Designing a minibinder against the transcriptional regulator WhiB

The binder covers a surface of WhiB from Actinopolyspora mortivallis that is built from helices and loops, with aromatic and other nonpolar side chains lying among charged ones. The binder has 82 residues and meets this surface with its third helix, its fourth helix and the loop that follows. Every complex described here is a model, and every binding outcome is computed from such models rather than measured.

Target sequence: MDTMSTDWQHRASCRDQDPELFFPVSEVGPGAQQVQRAKAVCASCPVRSECLAYAQSHGLDFGIFGGMTPDERRKSARRARRSTASNGAQSSTARQ

Starting binder: SEVERLYRFLDEYPFSEEQRELVDFIKRILRELPPEVREVVARIFRKYLKHAIENRELDPEKMKRRFGSIVEGVLPMNPPPQ

In silico complex, binder last:
């Protein structure tokens, strides 16, 4: 069965790009243009959600995956856990 | 090559003794990487090192985590062609 494979990686739009595009050294100032370019590629990617799940499950804290910056992925992970009570206490995994 | 440029930078920049473990870590990663991704990873590493130096943020432990994330992120972008 093909459901758990790395097959999605062969369909990813980022394969047609220099991987460096997805690792801007800064997300602001000069790096903001690079971030926007990376997001545009991800926006057209047929496996964008699989890419994001990969980044989240591996705790990647750097790079643009699934059209999201590391900060956006951390915010998304906190919302998925959705508990204001645990927001600041044991939620250190959201930082990872 | 980007690998050669990175090694040259690692040898020429005056890293402190505290930062030496970062240099060893980088060299180890490059040796262990599949050949197909070494060039692009080396380019990203060198760019990040320069950025960190320019911003006085060269903390060995934080840099090692960033480098690990770069490797884990680049590998799925370059799956084996077969």
């Amino acid at each position: 069965m093909d459901t758990m494979s790395t097959d999605w990686q062969h369909r990813a739009s980022c394969r047609d790009q220099d991987p460096e595009l997805f690792f801007p050294v800064s997300e602001v100032g000069p790096g903001a243009q690079q971030v926007q370019r990376a997001k545009a590629v991800c926006a057209s990617c047929p496996v964008r959600s699989e890419c994001l799940a990969y980044a989240q499950s591996h705790g990647l804290d750097f790079g643009i995956f699934g059209g999201m910056t590391p900060d956006e992925r951390r915010k998304s992970a906190r919302r998925a856990r959705r508990s204001t009570a645990s927001n600041g206490a044991q939620s250190s995994t959201a930082r990872q | 090559s980007e690998v050669e440029r990175l090694y040259r930078f690692l040898d020429e920049y005056p890293f402190s003794e505290e930062q030496r473990e970062l240099v060893d870590f980088i060299k180890r990663i490059l040796r262990e990487l599949p050949p197909e991704v070494r060039e692009v990873v080396a380019r990203i590493f060198r760019k990040y090192l320069k950025h960190a130096i320019e911003n006085r943020e060269l903390d060995p432990e934080k840099m090692k985590r960033r480098f690990g994330s770069i490797v884990e992120g680049v590998l799925p972008m370059n799956p084996p062609p077969q």

Each round makes a few swaps in the parent sequence, meaning the best design so far, and compares the variant with it. All swapped positions belong to the binder.

1. The swaps are R to K at position 43 and R to A at position 66. On this prediction, they would make binding about the same. K43, in helix 3, keeps the salt bridges that arginine makes with target D18 and E20. A66, in helix 4, gives up a salt bridge and a backbone hydrogen bond to target D61 and only grazes target F62, which suggests that these R66 contacts are dispensable here. The parent sequence stays.

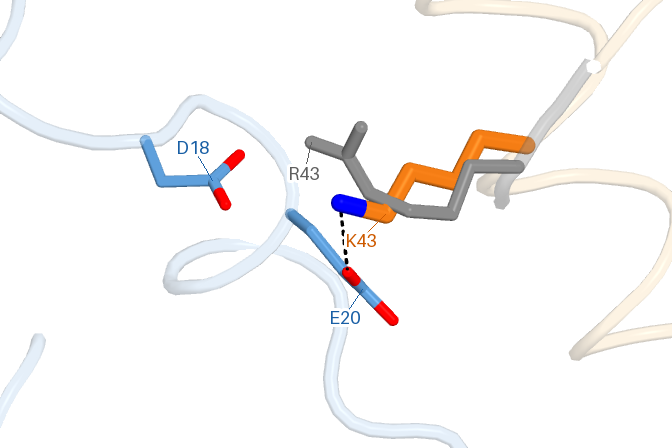
R to K at position 43 beside target D18 and E20, with the old side chain in gray, the new one in orange and target residues in blue. In every panel, a dashed line is a polar contact in that particular model; the text goes by what most predictions agree on, which may be fewer bonds.

2. Changing V to I at position 37 and E to Y at position 72 is worth a look, because it improves predicted binding. Position 37, in helix 3, has no lasting contact with the target either way. Position 72, in helix 4, keeps its backbone hydrogen bond to target Y54, while its side chain trades target L60 for H58. An aromatic ring plausibly suits this neighborhood better than a carboxylate, although the swaps are not tested apart. Both enter the parent sequence.

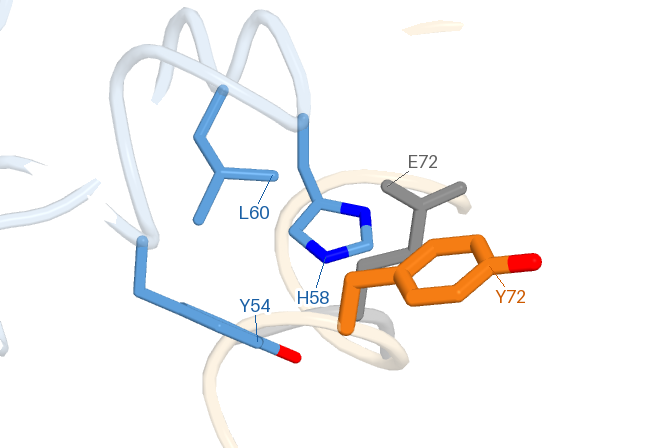
E to Y at position 72, with target Y54, H58 and L60.

3. H to A at position 51 and R to E at position 65, on the target: probable impairment. A51, in helix 3, still rests against target V25. In helix 4, R65 forms a salt bridge with target D61, whereas E65 puts a negative charge next to that aspartate. Repulsion is the likelier explanation, and neither swap is kept.

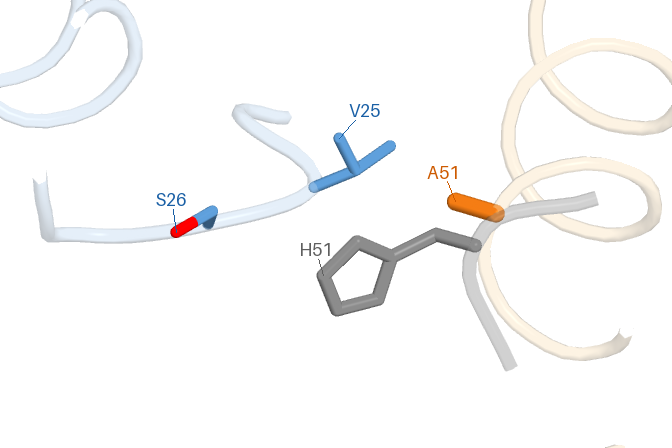
H to A at position 51, with target V25 and S26.

4. Once H to V at position 51, G to L at position 73 and P to W at position 79 are in the sequence, affinity is expected to be lower. V51 keeps the contact with target V25. In helix 4, where glycine only skims the surface, L73 presses against target F22, F23 and F65, but binder S69 loses a hydrogen bond to target D61 and binder V74 leaves target F23. In the loop, W79 loses proline's contact with target R15. The leucine may crowd a close fit, though any of the swaps could contribute. The parent sequence is unchanged.

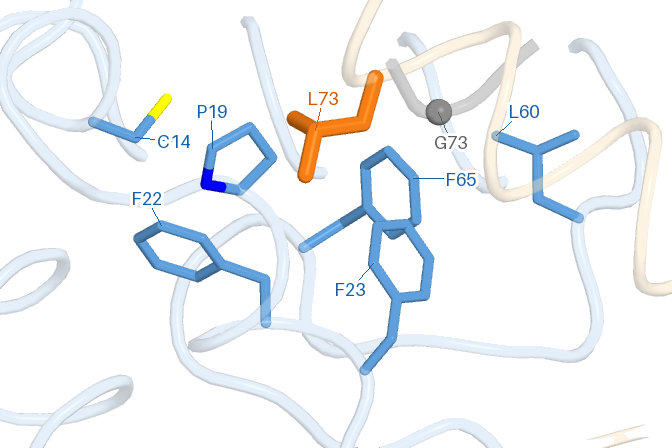
G to L at position 73, with target residues including F22, F23 and F65.

5. According to the structural model, G to Q at position 73 with P to S at position 76 decreases binding. Q73 reaches the same phenylalanines as leucine and hydrogen bonds to the backbone of target I64, and the same S69 and V74 contacts disappear. S76, in helix 4, hydrogen bonds to target Q9 but gives up proline's contacts with target W8 and Y54, while binder Y72 loses its backbone bond to Y54. The new polar contacts apparently cannot repay the disturbed fit, and both swaps are dropped.

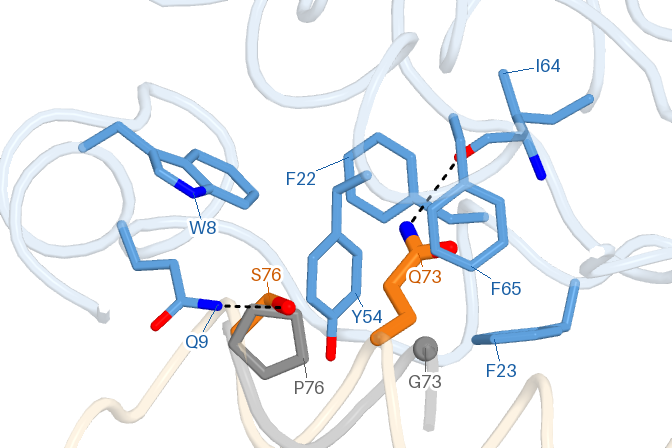
P to S at position 76 and G to Q at position 73, with target residues including W8, Q9, F23, Y54 and I64.

6. For the variant with S to V at position 69 and M to E at position 77, both in helix 4, the computed affinity declines. V69 adds contact with target F65 but cannot make serine's hydrogen bonds to target D61. M77 lies among target C14, P19, F22 and F65, whereas E77 merely brushes target Q9, and the binder shifts position. A charge is probably ill suited to that nonpolar patch. Neither swap is retained.

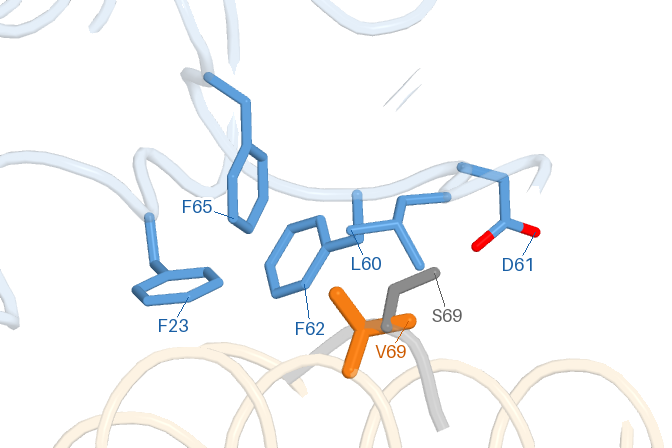
S to V at position 69, with target F23, L60, D61, F62 and F65.

7. The swaps are I to K at position 44, H to Y at position 51 and R to Y at position 66. On this prediction, they would make binding far weaker. The variant cannot be placed reliably on the target, so its contacts are unknown. In the parent sequence, which stays, I44 of helix 3 lies against target P19, E20 and F23. Burying a lysine there could be costly, but the new tyrosines cannot be ruled out.

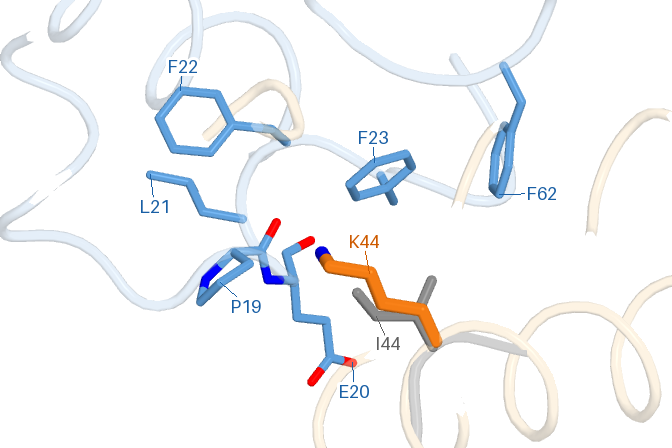
I to K at position 44, with the variant laid onto the parent's pose near target residues including P19, E20 and F23.

8. Changing K to R at position 47 and I to S at position 70 deserves a look, because it severely impairs modeled binding. R47, in helix 3, preserves the salt bridge with target E20, though it loses target V25. In helix 4, I70 sits against target F23 and F62, while the small, polar S70 leaves F23 and scarcely reaches F62. Binder S69 loses contacts too. The missing nonpolar bulk is the likelier cause, and the variant is set aside.

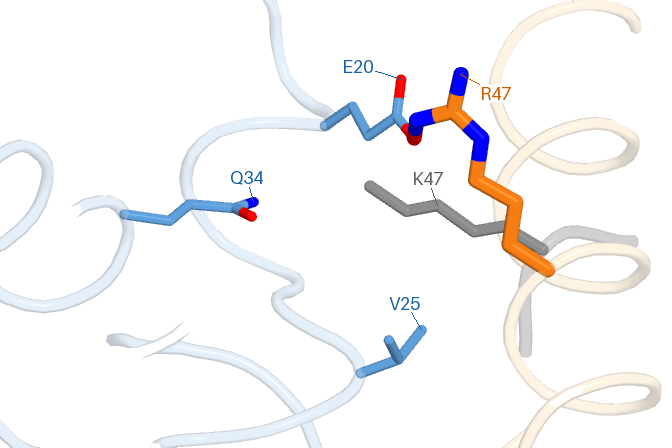
K to R at position 47, with target E20, V25 and Q34.

9. P to M at position 76 and N to L at position 78, on the target: probable improvement. M76 keeps proline's contacts with target W8, Q9 and Y54 and extends to target C14 and F65. L78, in the loop, just grazes target P19, where asparagine makes no regular contact. The long, flexible methionine seems to fill a nonpolar recess, although leucine may share the credit. Both are carried forward.

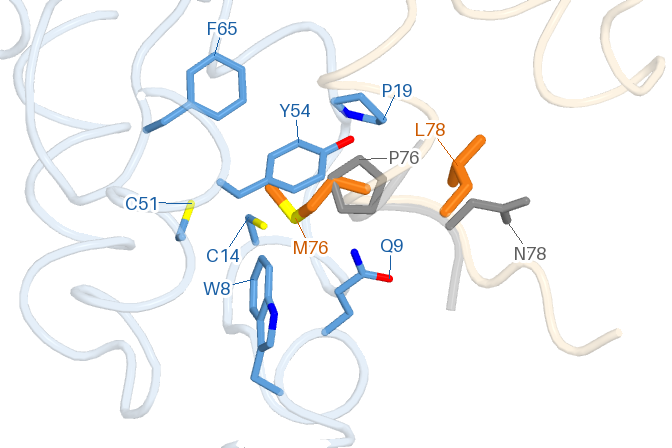
P to M at position 76 and N to L at position 78, with target residues including W8, C14, P19, Y54 and F65.

10. Once R to H at position 65 and I to W at position 70 are in the sequence, predicted affinity is far lower. H65 loses the salt bridge with target D61. W70 still meets target F23 and F62, so the contacts alone do not show a problem there. Together with round 8, the result suggests that position 70 needs a particular size and shape, though the lost bridge may also matter. The parent sequence stands.

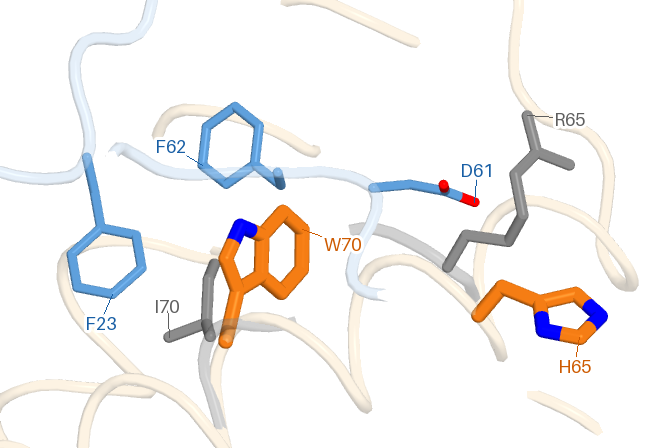
I to W at position 70 and R to H at position 65, with target F23, D61 and F62.

11. According to the structural model, E to R at position 39, K to M at position 64 and S to A at position 69 together decrease binding. Positions 39, in helix 3, and 64, in helix 4, stay clear of the target. A69 still touches target L60 and F62 but has no hydroxyl to bond with target D61. As in round 6, losing that hydroxyl is a plausible cost. None of the swaps is kept.

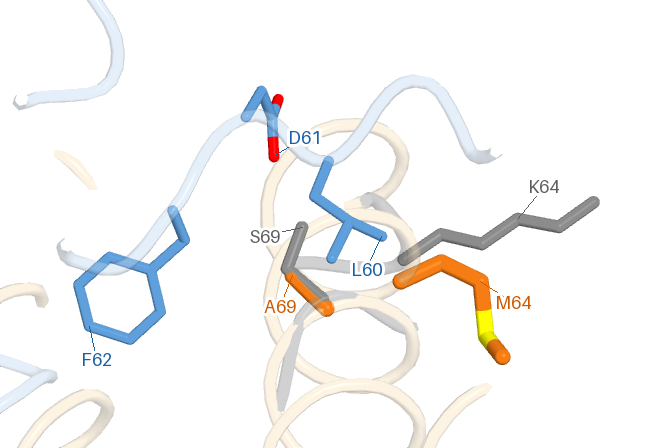
S to A at position 69 and K to M at position 64, with target L60, D61 and F62.

12. For the variant with Y to Q at position 48 and P to D at position 80, the predicted affinity holds about steady. In helix 3, Y48 only brushes target V25, whereas Q48 hydrogen bonds to the backbone of target F23 and lies against target V25 and F62. Position 80, in the loop, stays off the target. Binder S69 loses target L60 and a hydrogen bond to target D61, and binder P79 leaves target R15, so gains and losses may cancel. The parent sequence stays.

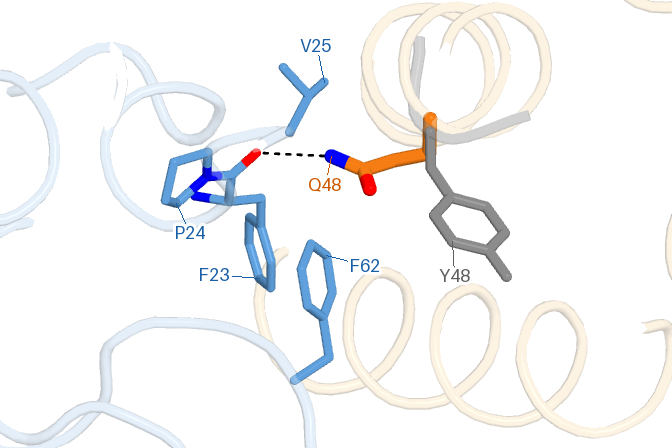
Y to Q at position 48, with target F23, P24, V25 and F62.

13. The swaps are F to M at position 45, N to Q at position 55 and P to D at position 80. On this prediction, they would make binding weaker. None of these positions, the first two in helix 3, holds a contact with the target before or after, so the contacts do not explain the decline. The variant is dropped.

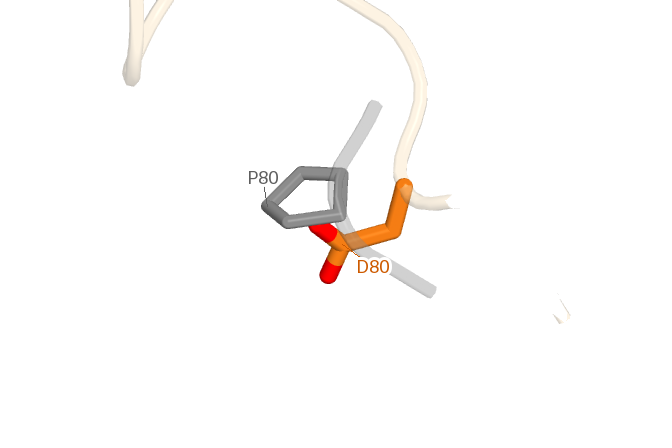
P to D at position 80, with no target residue close enough to be drawn.

14. Changing V to I at position 40 and P to Q at position 79 is worth a look, because it hardly moves computed binding. I40, in helix 3, rests on target P19 as valine does. Q79 has only a glancing contact with target R15, while the backbone of binder M77 gains a hydrogen bond to that arginine. Both swaps seem tolerated, but neither is adopted.

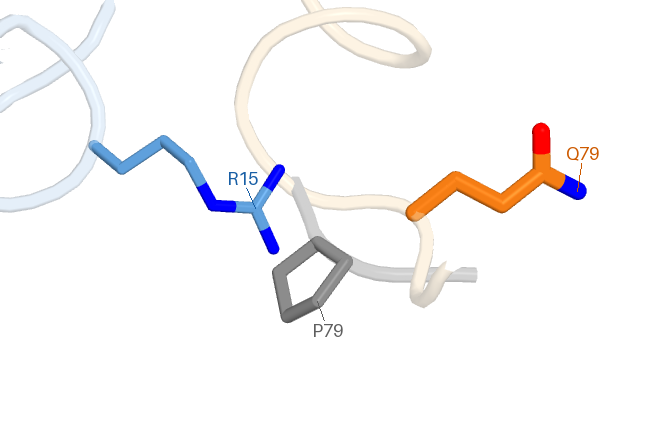
P to Q at position 79, with target R15.

15. V to R at position 40 and R to K at position 66, on the target: probable severe impairment. R40 all but loses target P19. K66 stays against target F62 and exchanges a salt bridge with target D61 for a hydrogen bond to its backbone. Since even alanine at position 66 is tolerated in round 1, suspicion falls on the long, charged arginine in place of a compact nonpolar residue. The parent sequence is unchanged.

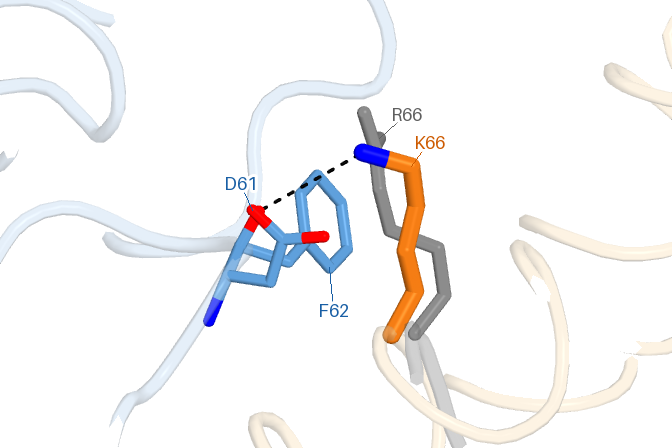
R to K at position 66, with target D61 and F62.

16. Once Y to Q at position 48, P to D at position 80 and P to A at position 81 are in the sequence, affinity is predicted to be far higher. Q48 makes the same contacts as in round 12, but D80 now forms a hydrogen bond with target H10 and a salt bridge with target R15. The only sequence difference from that round is A81, which itself stays off the target. Removing the rigid proline probably frees the loop to bring the aspartate into place. All three swaps enter the parent sequence.

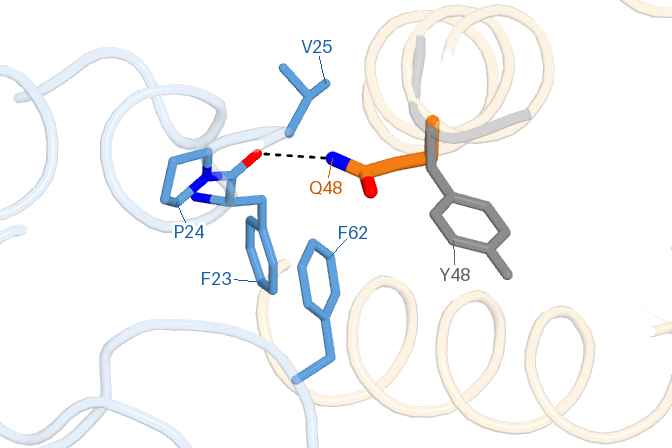
Y to Q at position 48, with target F23, P24, V25 and F62.

17. According to the structural model, K to S at position 47 with P to R at position 79 decreases binding. S47 replaces the salt bridge to target E20 with a hydrogen bond. R79 hydrogen bonds to target Q9 but gives up proline's packing against target Q9 and H10, and binder D80 loses its bond to H10. Either the lost charge pair or the disturbed loop could be responsible. Neither swap is kept.

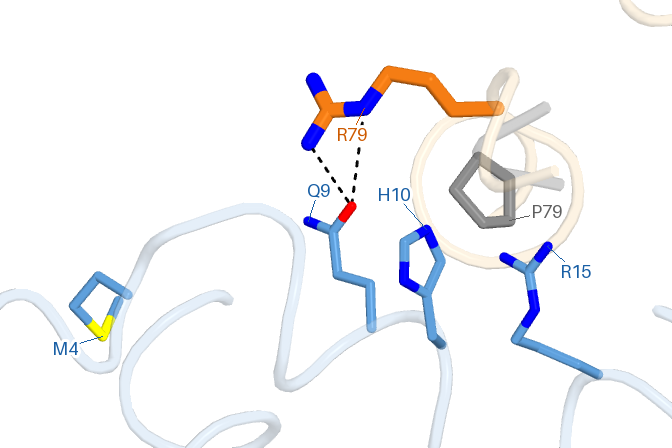
P to R at position 79, with target M4, Q9, H10 and R15.

The best design is the variant from round 16, which is predicted to bind far better than the starting binder and has a confidently modeled interface. It carries I37, Q48, Y72, M76, L78, D80 and A81.

Final binder: SEVERLYRFLDEYPFSEEQRELVDFIKRILRELPPEIREVVARIFRKQLKHAIENRELDPEKMKRRFGSIVYGVLMMLPDAQ

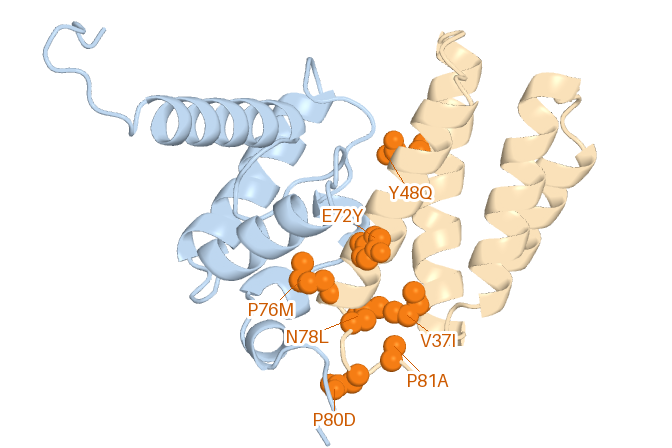
The final complex, with the target in pale blue, the binder in pale orange and the side chains that differ from the start as orange spheres.

The predictions favor a nonpolar center fitted closely to the target, although most swaps are tested in groups and individual roles remain inferences. Valine or isoleucine at binder position 40 covers target P19, and isoleucines at 44 and 70 meet target F23, with I70 also against F62. Methionines at 76 and 77 span the patch from target W8 and F65 to P19 and F22, and binder Y72 lies along target Y54, H58 and L60.

Around this center, the models favor complementary charges: arginine or lysine at binder position 43 for target D18 and E20, lysine at 47 for target E20, arginine at 65 for target D61, and aspartate at 80 for target H10 and R15, with alanine rather than proline at 81. Binder Q48 and S69 supply hydrogen bonds to the target's backbone.

The changes to avoid, on these predictions, are charged residues at binder positions 40, 44 and 77, an acid at 65, a much smaller or larger residue at 70, loss of the serine at 69, and bulky replacements for G73.